A leucine in a loop of cysteine-rich DPF motif domain-containing protein 1, from Apocrita, sits at the centre of the site this 78-residue minibinder is modelled to cover.

Target sequence, possibly a single domain: MENNKDDKRDVGGNFECSSCKLYEKFDYKGTKPPFARNILFLEDCYVMKDPFSLPNRGEVLVIGGDCSICNKQICSNCSIFYAKRFCNECLTNNVDKFPVQLITKIINTN

Starting binder: MKEYEFYITEKVDGEERQATITAEAEEDEVYEIIREIITDYVPEYILTSNQIEVDDGKATLYFNGDKDEIIIEWEEVN

That leucine is target L42. The binder's first helix lies against it, while the following loop and third strand run alongside target residues N38 to L42. All structures and binding outcomes here are computational estimates, and none has been measured.

## Design 1: T39S

Binder T39, in the first helix, only grazes target L42. With serine, predicted binding is essentially unchanged. S39 grazes the same leucine, suggesting that threonine's methyl group contributes little here. The starting design remains the running best.

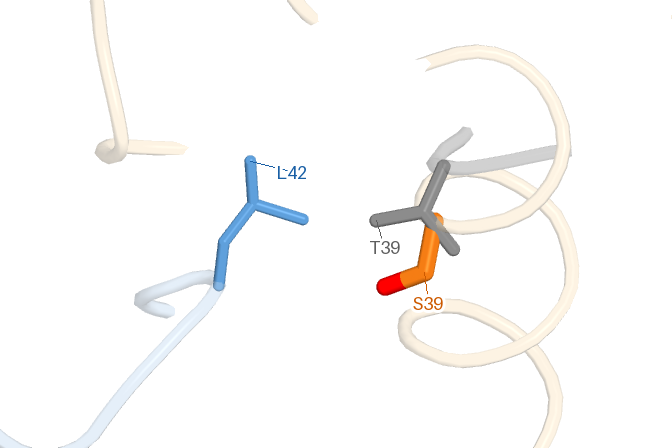
T39S beside target L42, with the old side chain gray, the new one orange and target residues blue. In every panel, a dashed line is a polar contact in that particular model; the description keeps to bonds found in a majority of the models.

## Design 2: Y31V

Y31, earlier in that helix, rests against target K32 and L40. Swapping it for valine is predicted to diminish binding. V31 still reaches both, but binder R35 loses contact with L40, and L47 with L42. The large ring probably fills this space better, and tyrosine stays.

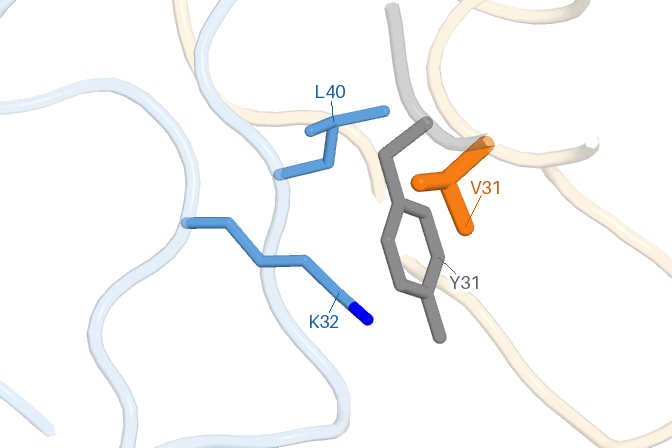
Y31V with target K32 and L40.

## Design 3: R35E

The helix residue R35 lies across target T31, L40 and L42 and hydrogen-bonds to the L42 backbone. Computed binding drops sharply with glutamate, and no reliable bound arrangement emerges. Glutamate is shorter, oppositely charged and unable to donate that hydrogen bond, any of which could matter. Arginine is retained.

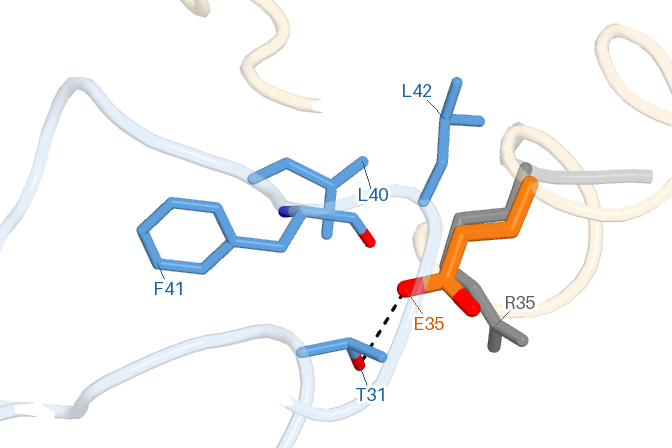
R35E with target T31, L40, F41 and L42.

## Design 4: I38Q

One helical turn along, binder I38 presses on target L42. The predicted effect of glutamine is negative. Q38 hardly reaches the leucine, and binder N50 loses its contact with F41 and its side-chain bonds to the target backbone, though it gains a hydrogen bond to E43. A polar amide seems a poor partner for leucine, so I38 stays.

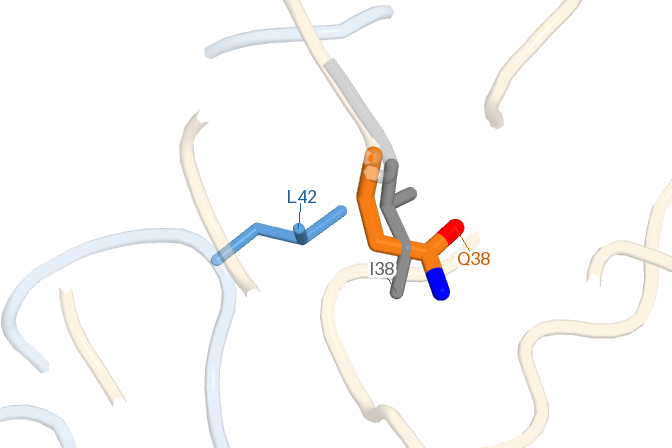
I38Q next to target L42.

## Design 5: V54A

V54, in the binder's third strand, forms a backbone hydrogen bond with target N38 and also leans against it. Alanine reduces predicted binding. The backbone bond survives, but the packing goes, and N50 again loosens its hold. A lone methyl group is likely too small here, and the change is dropped.

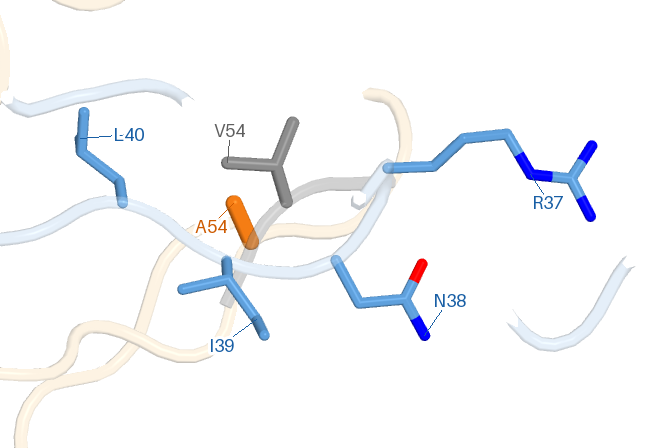
V54A with target R37, N38, I39 and L40.

## Design 6: T48N

In the binder's loop, T48 just brushes target F81. Asparagine is predicted to boost binding. N48 makes only glancing contact with F81 and K105, but binder V42 now meets A83 and I46 meets Q101, while L47 leaves L42. Asparagine tolerates backbone shapes that threonine disfavors, so it may let the loop settle differently. This design becomes the running best.

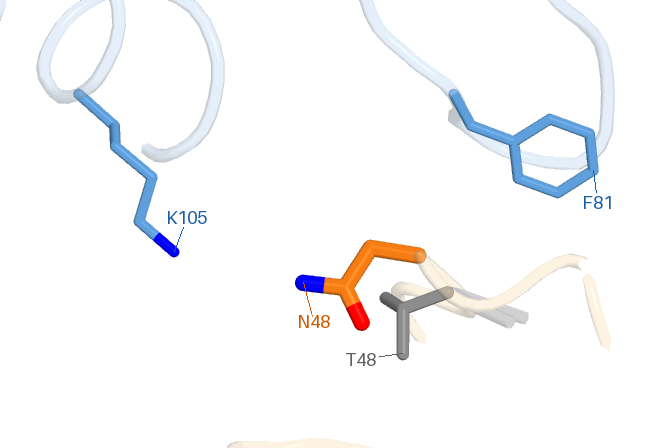
T48N with target F81 and K105.

## Design 7: R35K

Lysine keeps the positive charge of R35, the residue that spans target T31, L40 and L42 and bonds to the L42 backbone. Computed binding goes down. K35 touches only L42, without the hydrogen bond, and N50 loses contacts too. Charge alone appears insufficient without arginine's reach and broad guanidinium group, so R35 remains.

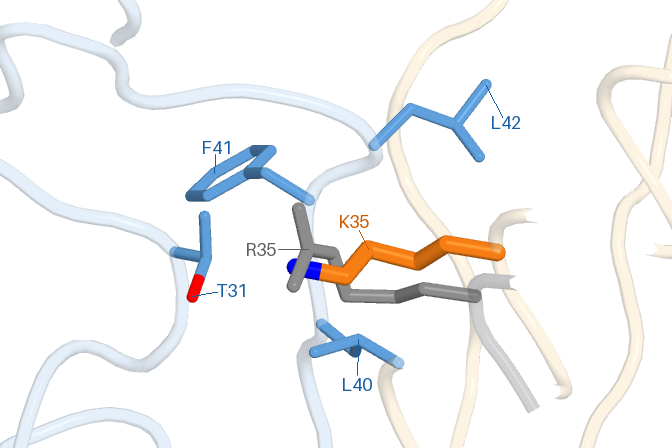
R35K with target T31, L40, F41 and L42.

## Design 8: I46L

The binder's loop residue I46 sits against target Y82, P99 and Q101. Leucine leaves predicted binding about the same. L46 has no lasting contact, but binder E44, Y45 and L47 pick up A83, Y82 and L42, respectively. These neighbors may compensate for the loss. The running best keeps isoleucine.

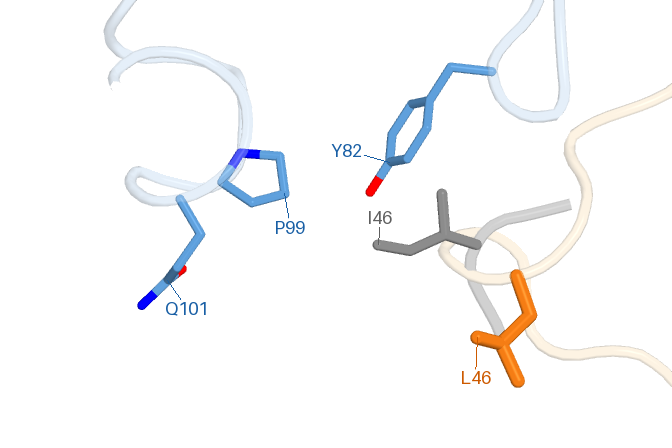
I46L with target Y82, P99 and Q101.

## Design 9: N50D

Binder N50 touches target F41 and F81, pairs its backbone with L42, and bonds through its side chain to the backbones of L42 and E43. With aspartate, predicted binding is reduced. D50 keeps the backbone pairing and F81 and gains a salt bridge to target R85, but loses F41 and the side-chain bonds to the backbone. The salt bridge apparently cannot replace an amide that both donates and accepts hydrogen bonds. Asparagine stays.

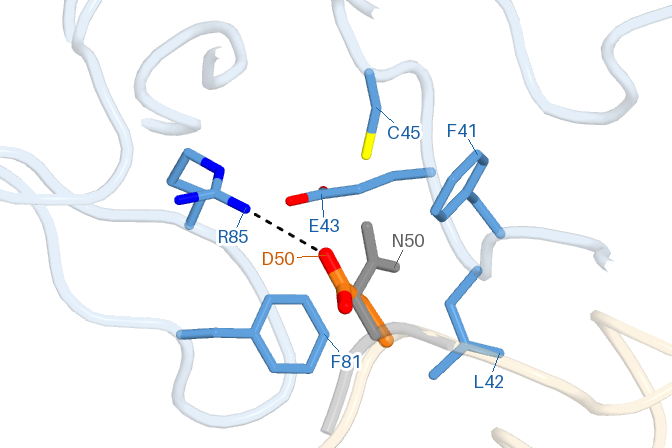
N50D with target F41, L42, E43, C45, F81 and R85.

## Design 10: V54A

Alanine again replaces V54, the strand residue that bonds to and leans on target N38, now in the binder carrying N48. The predicted effect is negative. A54 keeps the backbone bond and loses the packing, with nothing else shifting. This points more directly to the valine side chain, which is kept.

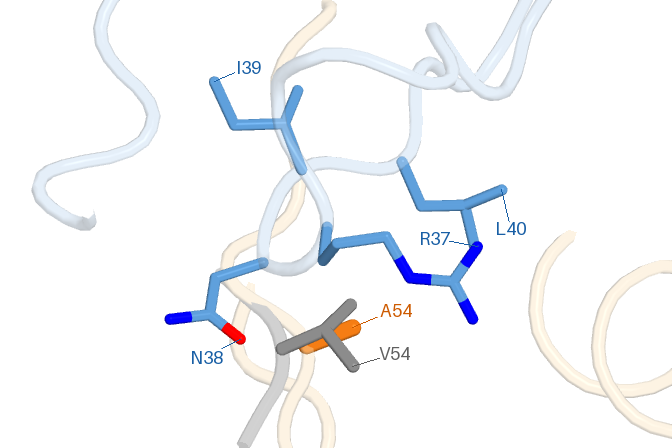
V54A with target R37, N38, I39 and L40.

## Design 11: R35Y

Tyrosine takes the place of R35 and its contacts with target T31, L40 and L42. Predicted binding is greatly reduced, and the binder finds no dependable placement. A rigid ring presumably cannot copy a long, flexible chain tipped with hydrogen-bond donors, a combination that glutamate and lysine also fail to match fully. The change is discarded.

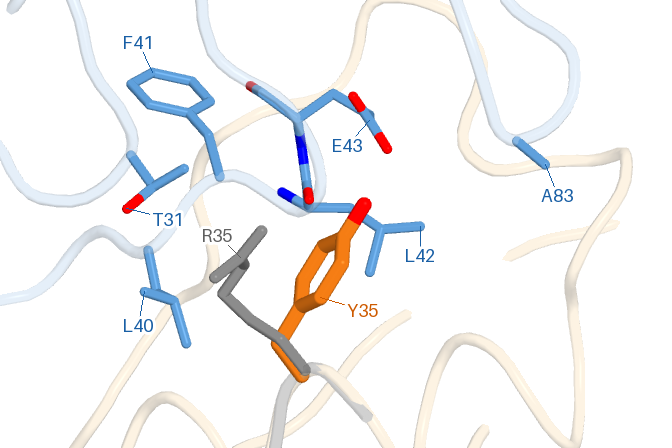
R35Y, laid onto the earlier design's pose, with target T31, L40, F41, L42, E43 and A83.

## Design 12: E53I

E53, in the third strand, makes only slight contact with target N38. Computed binding holds level with isoleucine. I53 is just as peripheral, probably because strand side chains alternate direction and this one points away from the face that I52 and V54 use. Glutamate stays.

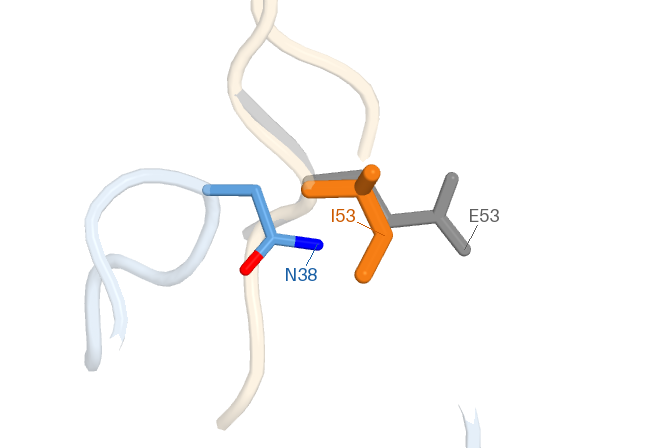
E53I near target N38.

## Design 13: N48Q

Glutamine adds a methylene group to binder N48, which skims target F81 and K105. This is predicted to diminish binding. Q48 skims the same pair, but the V42 contact with A83 and the I46 contact with Q101, both of which arrived with asparagine, disappear. The shorter amide seems to suit the loop's shape, and it is retained.

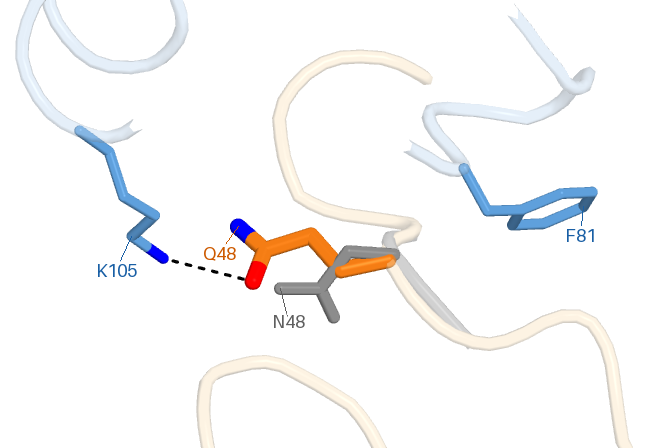
N48Q with target F81 and K105.

## Design 14: E10V

E10, in the binder's first strand, has no consistent contact with the target. With valine, predicted binding is improved. V10 also stays clear, yet binder T39 now packs against L42 and Y45 against Q101 and L102, while V42 and I46 give up contacts. Valine favors strands and may steady the fold, though the contacts do not reveal a cause. This is the new running best, carrying V10 and N48.

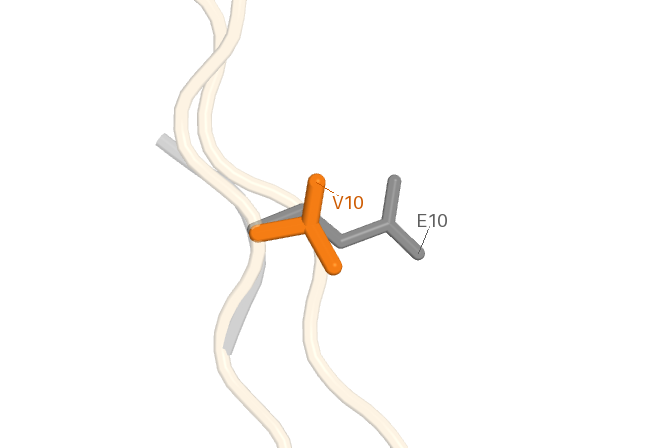
E10V, with the old binder laid onto the new pose and no target residue close enough to draw.

## Design 15: I52T

Binder I52 pairs its backbone with target L40 and nestles against both L40 and L42. Computed binding falls with threonine. T52 keeps its L40 contacts and adds a hydrogen bond to that backbone, but loses L42, as does binder T39. Nonpolar bulk between the leucines is probably worth more than the extra bond, so I52 stays.

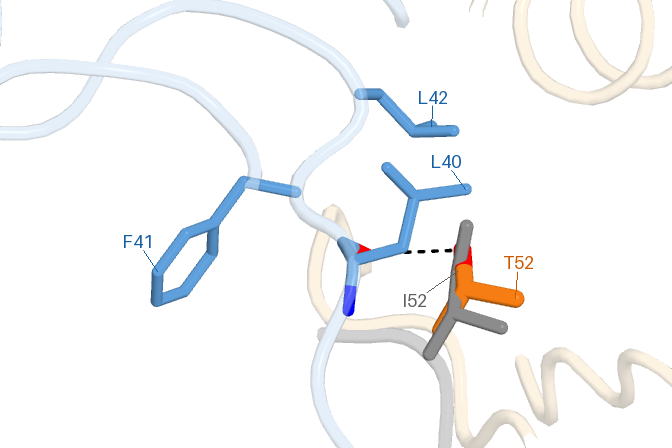
I52T with target L40, F41 and L42.

## Design 16: N48T

In the running best, N48 rests on target Y82, and this change restores the original threonine. The predicted effect is strongly negative. T48 misses Y82 and only brushes F81. Asparagine's advantage thus holds alongside V10, perhaps through both loop shape and direct packing, and N48 is kept.

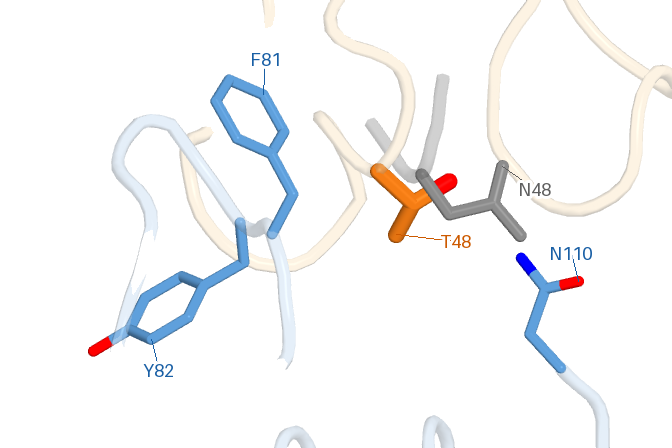
N48T with target F81, Y82 and N110.

## Design 17: S49V

S49, next in the loop, lightly touches target L42 and F81. Valine is predicted to diminish binding severely. V49 touches them no more firmly, and although binder N48 gains a backbone bond to F81, R35 loses its bond to L42, T39 leaves L42 and Y45 leaves L102. A branched side chain may distort the loop and shift the helix. Serine remains.

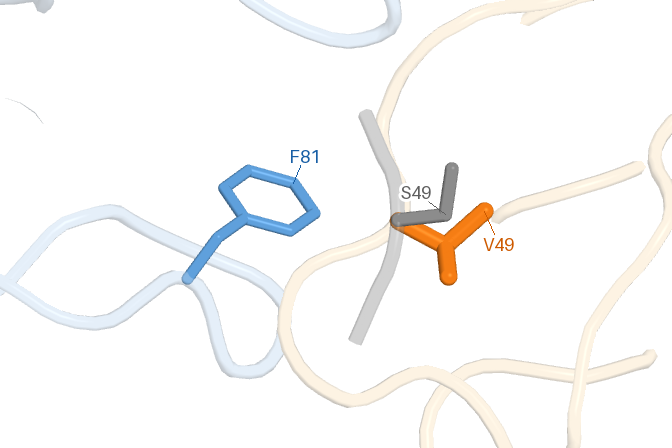
S49V near target F81.

## Design 18: I38V

Valine trims one carbon from I38, the helix residue pressing on target L42. Predicted binding is virtually unchanged. V38 still packs against the leucine, and binder I34 gains contact with L40. Compared with glutamine, this suggests that nonpolar character matters more here than exact size. The running best keeps I38.

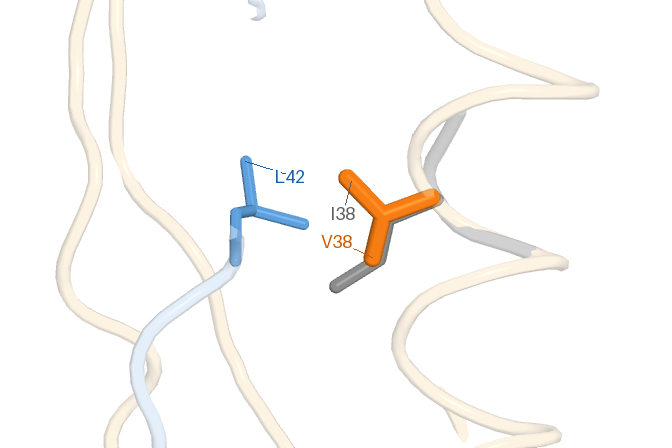
I38V next to target L42.

## What the target favors

The best design overall is design 14, which carries T48N and E10V. Its predicted binding is far better than that of the start, and its interface is modelled with confidence.

Final binder: MKEYEFYITVKVDGEERQATITAEAEEDEVYEIIREIITDYVPEYILNSNQIEVDDGKATLYFNGDKDEIIIEWEEVN

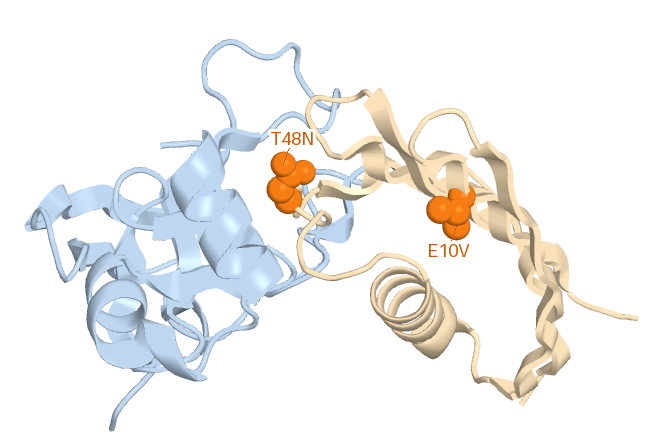
The final complex, with the target pale blue, the binder pale orange and side chains that differ from the start as orange spheres.

The predictions favor a nonpolar cover over target L40 and L42, with binder I52 between them, isoleucine or valine at 38, and tyrosine rather than valine at 31. Arginine at 35 combines packing with a bond to the L42 backbone, and no substitute tried matches it. Backbone bonds from binder L47, N50, I52 and V54 to target A83, L42, L40 and N38 align the two chains, with valine preferred over alanine at 54.

In the binder's loop, the predictions favor asparagine at 48 and 50 and serine at 49, with Y45 reaching target Q101 and L102. Valine at 10 appears to help indirectly, while positions 39, 46 and 53 tolerate the changes tried. They weigh against polar replacements for the side chains at 38 and 52, branching at 48 or 49, a longer amide at 48, and trading the backbone bonds of N50 for a salt bridge.